The target is a bacterial bifunctional deaminase-reductase C-terminal domain-containing protein from Actinomycetes.

Target sequence: MLAQLGQSIDGFIASRTGDAEYVTGDADREHLHRLRALVDAVVVGAATVAADDARLTVRAVPGDNPVRVVLDPRGVLPQDTATLTDGAAATLWVVGPEVEVPDGLADHVEVVRWEDDGPMAPHQVLDLLAARGLTRVLVEGGGRLVSAFVEAGAVDRLFLTTAPVLIGDGVPGLRVGGTDRLADALRPAARRWVLGEDVVTEFVLRDGAPEGGATGRGVTSRPPLRSVGHVPAEDEQVHVVDPDPQGA

Starting nanobody (VHH) binder, numbered sequentially: QVQLQESGGGLVQAGGSLRLSCTTSGFTVNFMNNSWFRQAPGEEREFVGAIRAGGGLTDYADSVKGRFTISRDNAKNTFYLQMNSLKTEDTAVYYCAAGYRKEVRDPSAYLYWGQGTQVTVSS

Structure prediction before any mutation:
Amino acid sequence: MLAQLGQSIDGFIASRTGDAEYVTGDADREHLHRLRALVDAVVVGAATVAADDARLTVRAVPGDNPVRVVLDPRGVLPQDTATLTDGAAATLWVVGPEVEVPDGLADHVEVVRWEDDGPMAPHQVLDLLAARGLTRVLVEGGGRLVSAFVEAGAVDRLFLTTAPVLIGDGVPGLRVGGTDRLADALRPAARRWVLGEDVVTEFVLRDGAPEGGATGRGVTSRPPLRSVGHVPAEDEQVHVVDPDPQGA
Amino acid sequence: QVQLQESGGGLVQAGGSLRLSCTTSGFTVNFMNNSWFRQAPGEEREFVGAIRAGGGLTDYADSVKGRFTISRDNAKNTFYLQMNSLKTEDTAVYYCAAGYRKEVRDPSAYLYWGQGTQVTVSS
């Protein structure tokens, strides 16, 4: 299972108003499209799709489109978005149990209703996809969704691209659980390289996989991130909110 | 539950035409990749052709290119195999299949299969 997120070097994916255009550059977009070409399904939060009108298709490189999976527990995805209208690839629109789904959806759209009142937990989302034969999965965002999958221990490889941009305040990027001491911080094996003006870091989060080579290894075994169990609720995306001072 | 049922098989003379139908239930025909496979006695199941979800891009085995055409009718929740210029080597049991994975030529890409319909091409 793969995850990808592009963010500013100061840790944001969009401005206070939700403007997310051109955070990372063309080389990062090509890299993202290569990841899309490798997987069966791409998973994204509905608020991110609503903000960016992302198509989630393979266009910048050769390859076939994955199934597009939009997680929409609150039913906030506008009906005129490309994922619901363009016919370019299958779309699984995953909605909460009480969400009203409109009539007349395009033929490439399948509505999947979440069966309980609980959150769309990352492992349960992966089980839903595995039941459909979709075992090679990429999570693209937003920041809360990628963070939730990482915190659940559901991600094998994370590709985090940092752009030389200072947004200052806005929609948060990657935010994993905090630690009181740096000794307790997660330090996975990682590689970095340049993508145009951007830098991508590939983290190995599961398997303790060695860096390079068939016999290469990480320097130390590190525990996986604790599974904390769910896709964030519907208040995650397009709104800028004050951080809760206590986090509770 | 998802179900697929083939129809339209039968006996036809070489050079003739036949149209197979696959009626689907439990999903919209455009949600998945839809394909046809065939199996002659004593042989492995062979890819015939596929039509992809969404945009409808088609792929065909070399042995049938230009003679066979896959199409969909979303209103009838049905997809078709139009077989023209039939040859005796086209004689087989034809299976329809549906699945989400993009490797459309690989039988493992498909979750759901029909029961098969016999096509016999006589000389």

All structures and binding outcomes described here are computational predictions, not measurements.

With p.Gly54Asn, predicted binding deteriorates sharply relative to the starting sequence, which remains the working design. Gly54, in the binder's CDR2, only grazes target Gly87 and His108, and the variant cannot be placed reliably on the target. The loop may need glycine's small size or backbone freedom here.

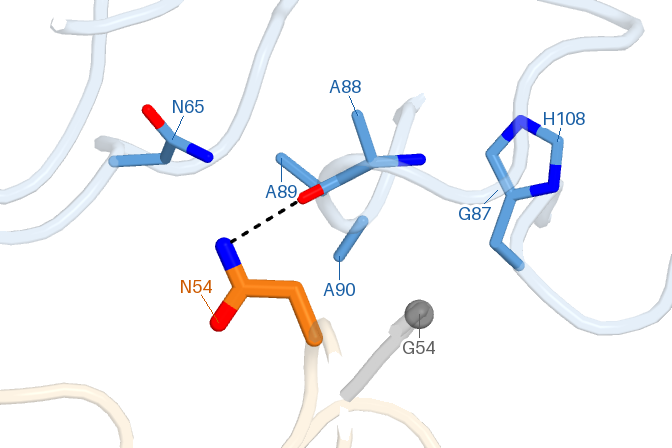
Close-up of p.Gly54Asn, with the old residue in gray, the new side chain in orange and target residues, including Gly87 and His108, in blue. Only one of the repeated predictions is pictured each time, with dashes for its possible hydrogen bonds; the description keeps to bonds found in a majority of the models.

For p.Thr28Tyr, the prediction is no real difference, and the substitution is not kept. Thr28 in CDR1 brushes target Asp107, whereas tyrosine finds no lasting contact. Binder Asn30 gains a hydrogen bond to the Asp107 backbone, without evident benefit.

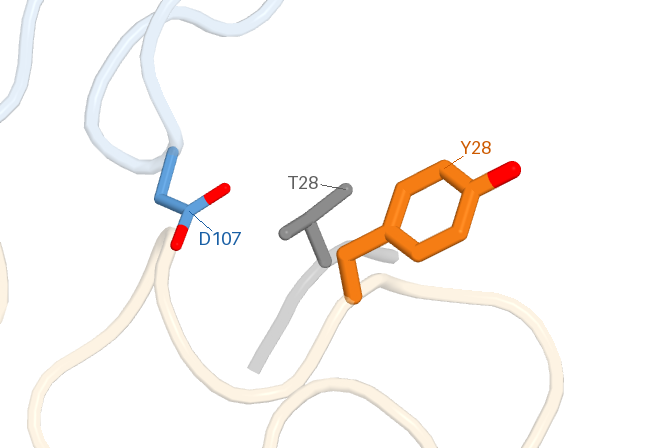
The p.Thr28Tyr substitution with target Asp107.

The p.Arg101Tyr design is predicted to bind far less strongly. Arg101 in CDR3 forms a salt bridge with target Asp40 and rests against Gly133, although the target's like-charged Arg136 is close. Tyrosine gives no dependable binding mode, plausibly because a neutral ring cannot replace the charge pair.

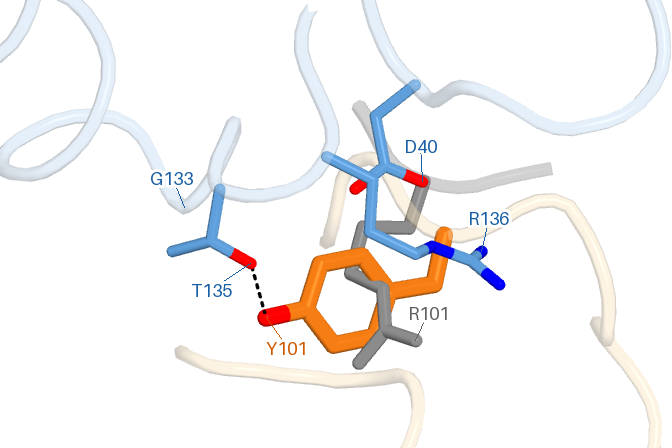
The p.Arg101Tyr substitution with target Asp40, Gly133 and Arg136.

Modelled binding after p.Glu103Arg is much weaker. Glu103 in CDR3 forms a salt bridge with target Arg136 while lying near the target's negative Asp40. Arginine could in principle pair with Asp40, but no convincing complex emerges, suggesting that trading attraction to Arg136 for repulsion matters more.

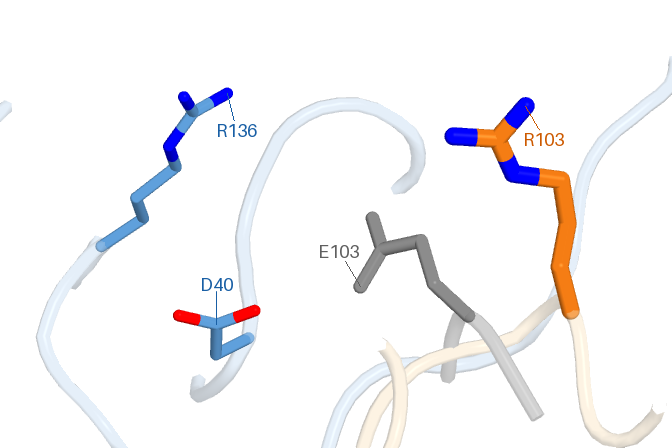
The p.Glu103Arg substitution with target Asp40 and Arg136.

After p.Arg52Tyr, the binder is expected to hold the target far more loosely than the working design does. Arg52 in CDR2 makes a salt bridge with Asp64 in a target loop. Tyrosine lacks the necessary charge, which may explain why the binder's placement becomes uncertain.

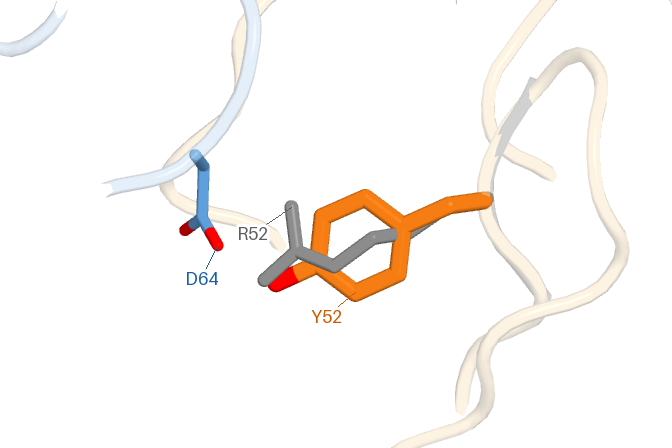
The p.Arg52Tyr substitution with target Asp64.

The p.Tyr100Trp substitution is computed to give a much worse binder. Tyr100 in CDR3 nestles against target Val67, Arg132 and Leu134 and hydrogen-bonds to Glu110. The variant has no well-defined docking, perhaps because tryptophan is too bulky or cannot reproduce the hydroxyl's bond.

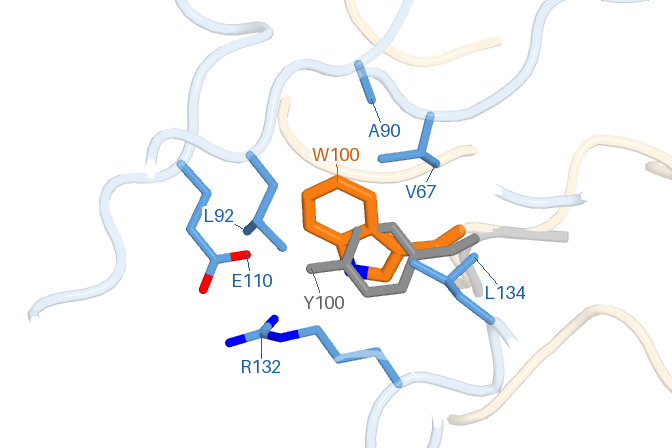
The p.Tyr100Trp substitution with target Val67, Glu110, Arg132 and Leu134.

With p.Arg101Asn, predicted binding falls steeply, and the complex is poorly defined. Asparagine is polar but shorter than arginine and uncharged. Two very different neutral replacements thus fare alike, pointing to the salt bridge with target Asp40 as the likely requirement.

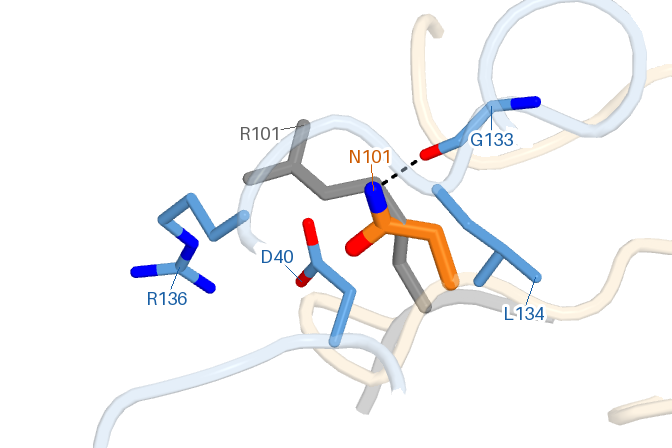
The p.Arg101Asn substitution with target Asp40, Gly133 and Arg136.

For p.Arg52His, the prediction is worse binding, though the loss is smaller than with tyrosine. Again no reliable orientation is found. Histidine is shorter than arginine and mostly uncharged at neutral pH, so it is probably also a poor partner for target Asp64.

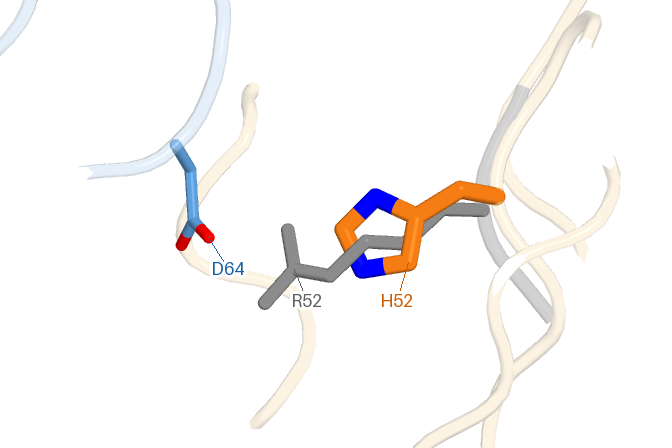
The p.Arg52His substitution with target Asp64.

The p.Tyr100Lys design is expected to bind much less strongly. Lysine might have paired with target Glu110, yet it yields no trustworthy complex. Losing the ring against target Val67 and Leu134, and bringing positive charge near Arg132, could both contribute.

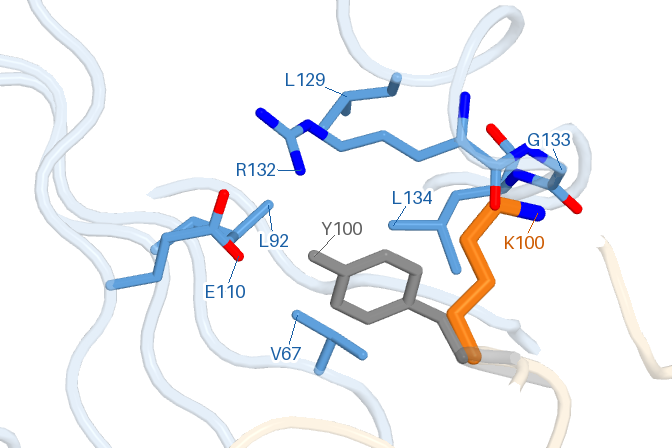
The p.Tyr100Lys variant laid onto the working design's pose, with target Val67, Glu110, Arg132 and Leu134.

Computed binding after p.Leu111Asp is far weaker, so the working design is still the starting sequence. Leu111 in CDR3 leans on Arg132 in a target helix. Despite its complementary charge, aspartate leaves the binding mode unresolved, which suggests that this contact depends on nonpolar packing.

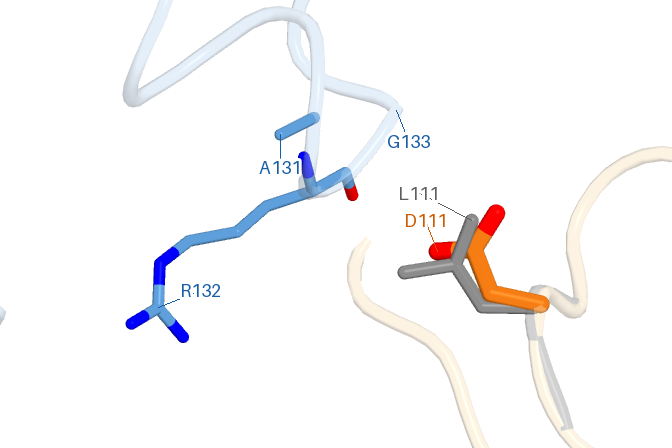
The p.Leu111Asp variant laid onto the working design's pose, with target Ala131, Arg132 and Gly133.

After p.Ala53Val, the binder is predicted to grip the target more tightly, and this becomes the working design. Ala53 in CDR2 scarcely reaches target Ala90, whereas valine sits against both Ala90 and His108. The added nonpolar contact apparently outweighs two losses: the backbone hydrogen bond between binder Gly55 and target Gly87, and the packing of binder Tyr100 against target Val67.

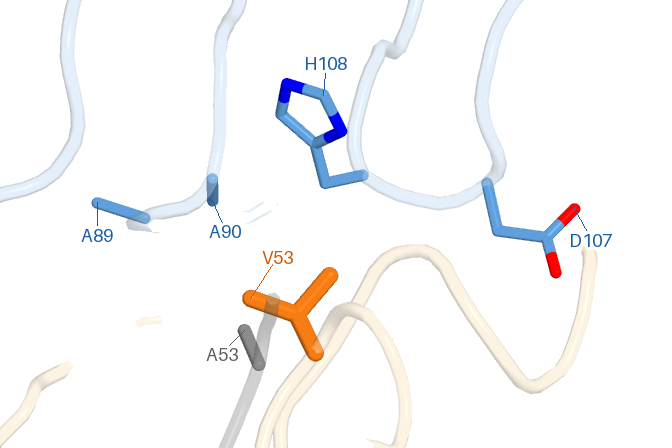
The p.Ala53Val substitution with target Ala89, Ala90 and His108.

The p.Thr28Arg substitution is modelled as giving a much worse binder and is set aside. Thr28 has no persistent target contact in the working design, yet the arginine variant cannot be positioned with confidence. The contacts do not explain this result.

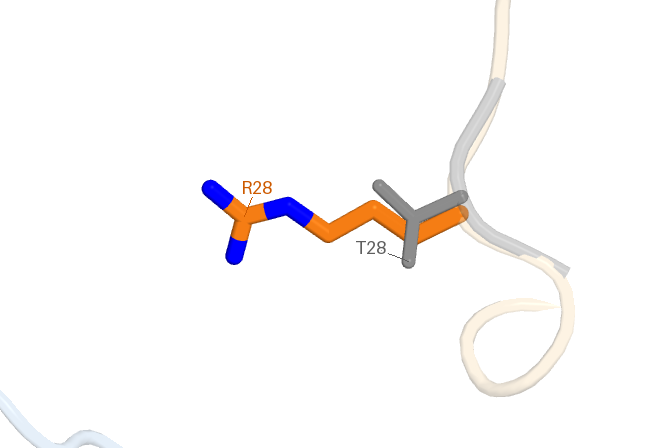
The p.Thr28Arg substitution, with no target residue near enough to be drawn.

With p.Phe31Val, predicted binding improves, and the substitution is carried forward. In the working design, Phe31 of CDR1 lies against Val109 and Glu110 in a target strand, while valine meets His108 and Glu110. Binder Tyr100 regains target Val67 and binder framework residue Asn74 settles against target Asp107, although binder Val53 loses His108. The smaller side chain may let the surrounding interface seat better.

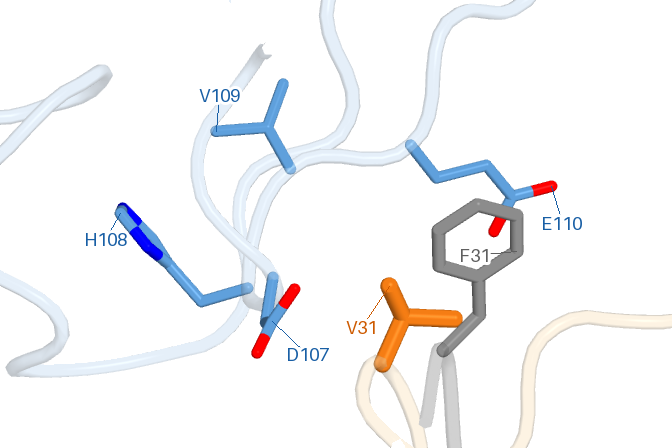
The p.Phe31Val substitution with target His108, Val109 and Glu110.

For p.Asn30Ser, the prediction is better binding, and serine joins the working design. This CDR1 residue keeps its packing against target Asp107 and its hydrogen bond to that residue's backbone, but gives up asparagine's bond to the side chain. Binder Val53 recovers target His108, while binder Asn74 stops packing against Asp107. A compact residue may fit well enough to offset the lost bond.

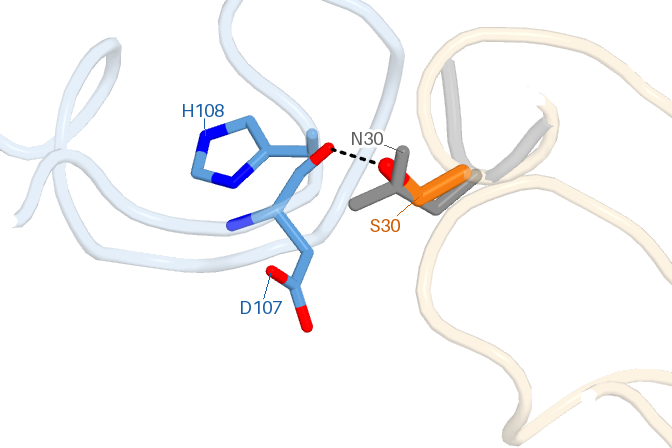
The p.Asn30Ser substitution with target Asp107 and His108.

The p.Tyr100Phe design is predicted to bind far less strongly and is not retained. Phenylalanine preserves the contacts with target Val67, Arg132 and Leu134 and adds Leu92, but cannot hydrogen-bond to Glu110. Because only the hydroxyl is removed, that bond is probably central, consistent with the tryptophan and lysine results.

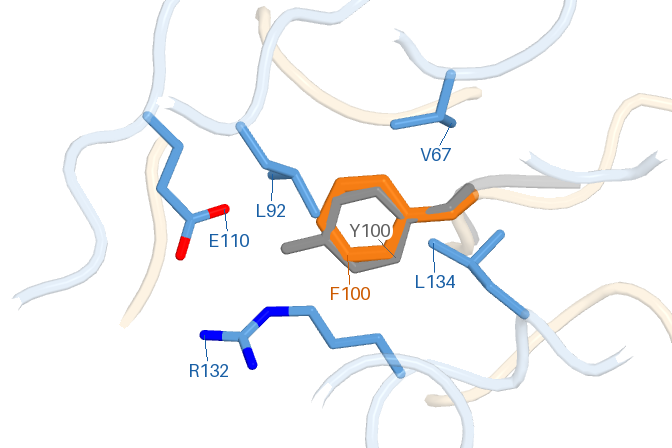
The p.Tyr100Phe substitution with target Val67, Leu92, Glu110, Arg132 and Leu134.

Modelled binding after p.Ser30Tyr is about the same, so the working design keeps serine. Tyrosine still rests on target Asp107 but loses the hydrogen bond to its backbone, and binder Val31 loses contact with target His108. The backbone bond between binder Gly55 and target Gly87 returns, possibly compensating.

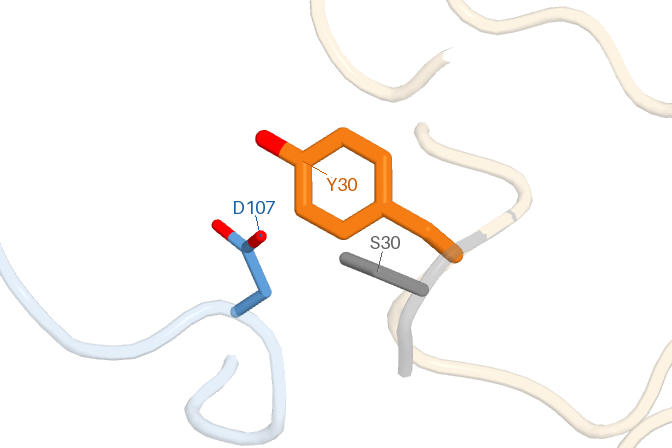
The p.Ser30Tyr substitution with target Asp107.

The best design overall combines p.Asn30Ser, p.Phe31Val and p.Ala53Val. It is predicted to bind far better than the starting nanobody, with a confidently modelled interface.

Final sequence: QVQLQESGGGLVQAGGSLRLSCTTSGFTVSVMNNSWFRQAPGEEREFVGAIRVGGGLTDYADSVKGRFTISRDNAKNTFYLQMNSLKTEDTAVYYCAAGYRKEVRDPSAYLYWGQGTQVTVSS

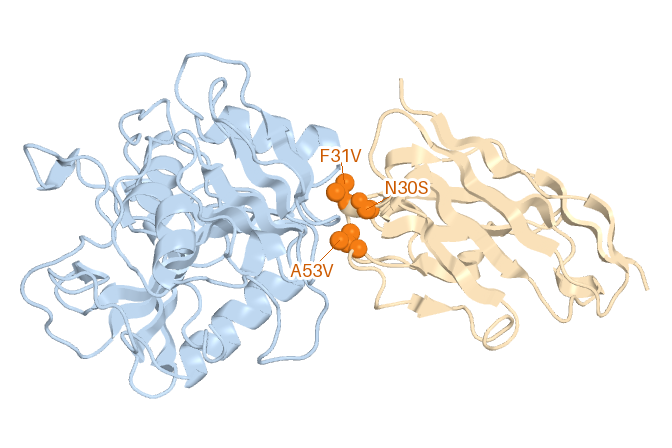
The whole final complex, with the target in pale blue, the binder in pale orange and the side chains that differ from the start as orange spheres.

Against this target, the predictions favor a binder anchored by Tyr100, with its ring against target Val67, Arg132 and Leu134 and its hydroxyl bonded to Glu110. They also favor salt bridges from binder Arg52, Arg101 and Glu103 to target Asp64, Asp40 and Arg136, respectively, and a nonpolar Leu111 against target Arg132. Binder Lys102 hydrogen-bonds to the target backbone at Arg36, Ala37, Val39 and Asp64, and binder Asn74 bonds to target Asp107, but neither is varied, so their importance is untested.

Around target Ala90 and the stretch from Asp107 to Glu110, the predictions favor compact binder side chains: valine at positions 31 and 53, and serine at position 30, where tyrosine does about as well. They disfavor neutralizing or reversing the paired charges, replacing Tyr100 even with another aromatic residue, and placing aspartate at binder position 111, asparagine at 54 or arginine at 28.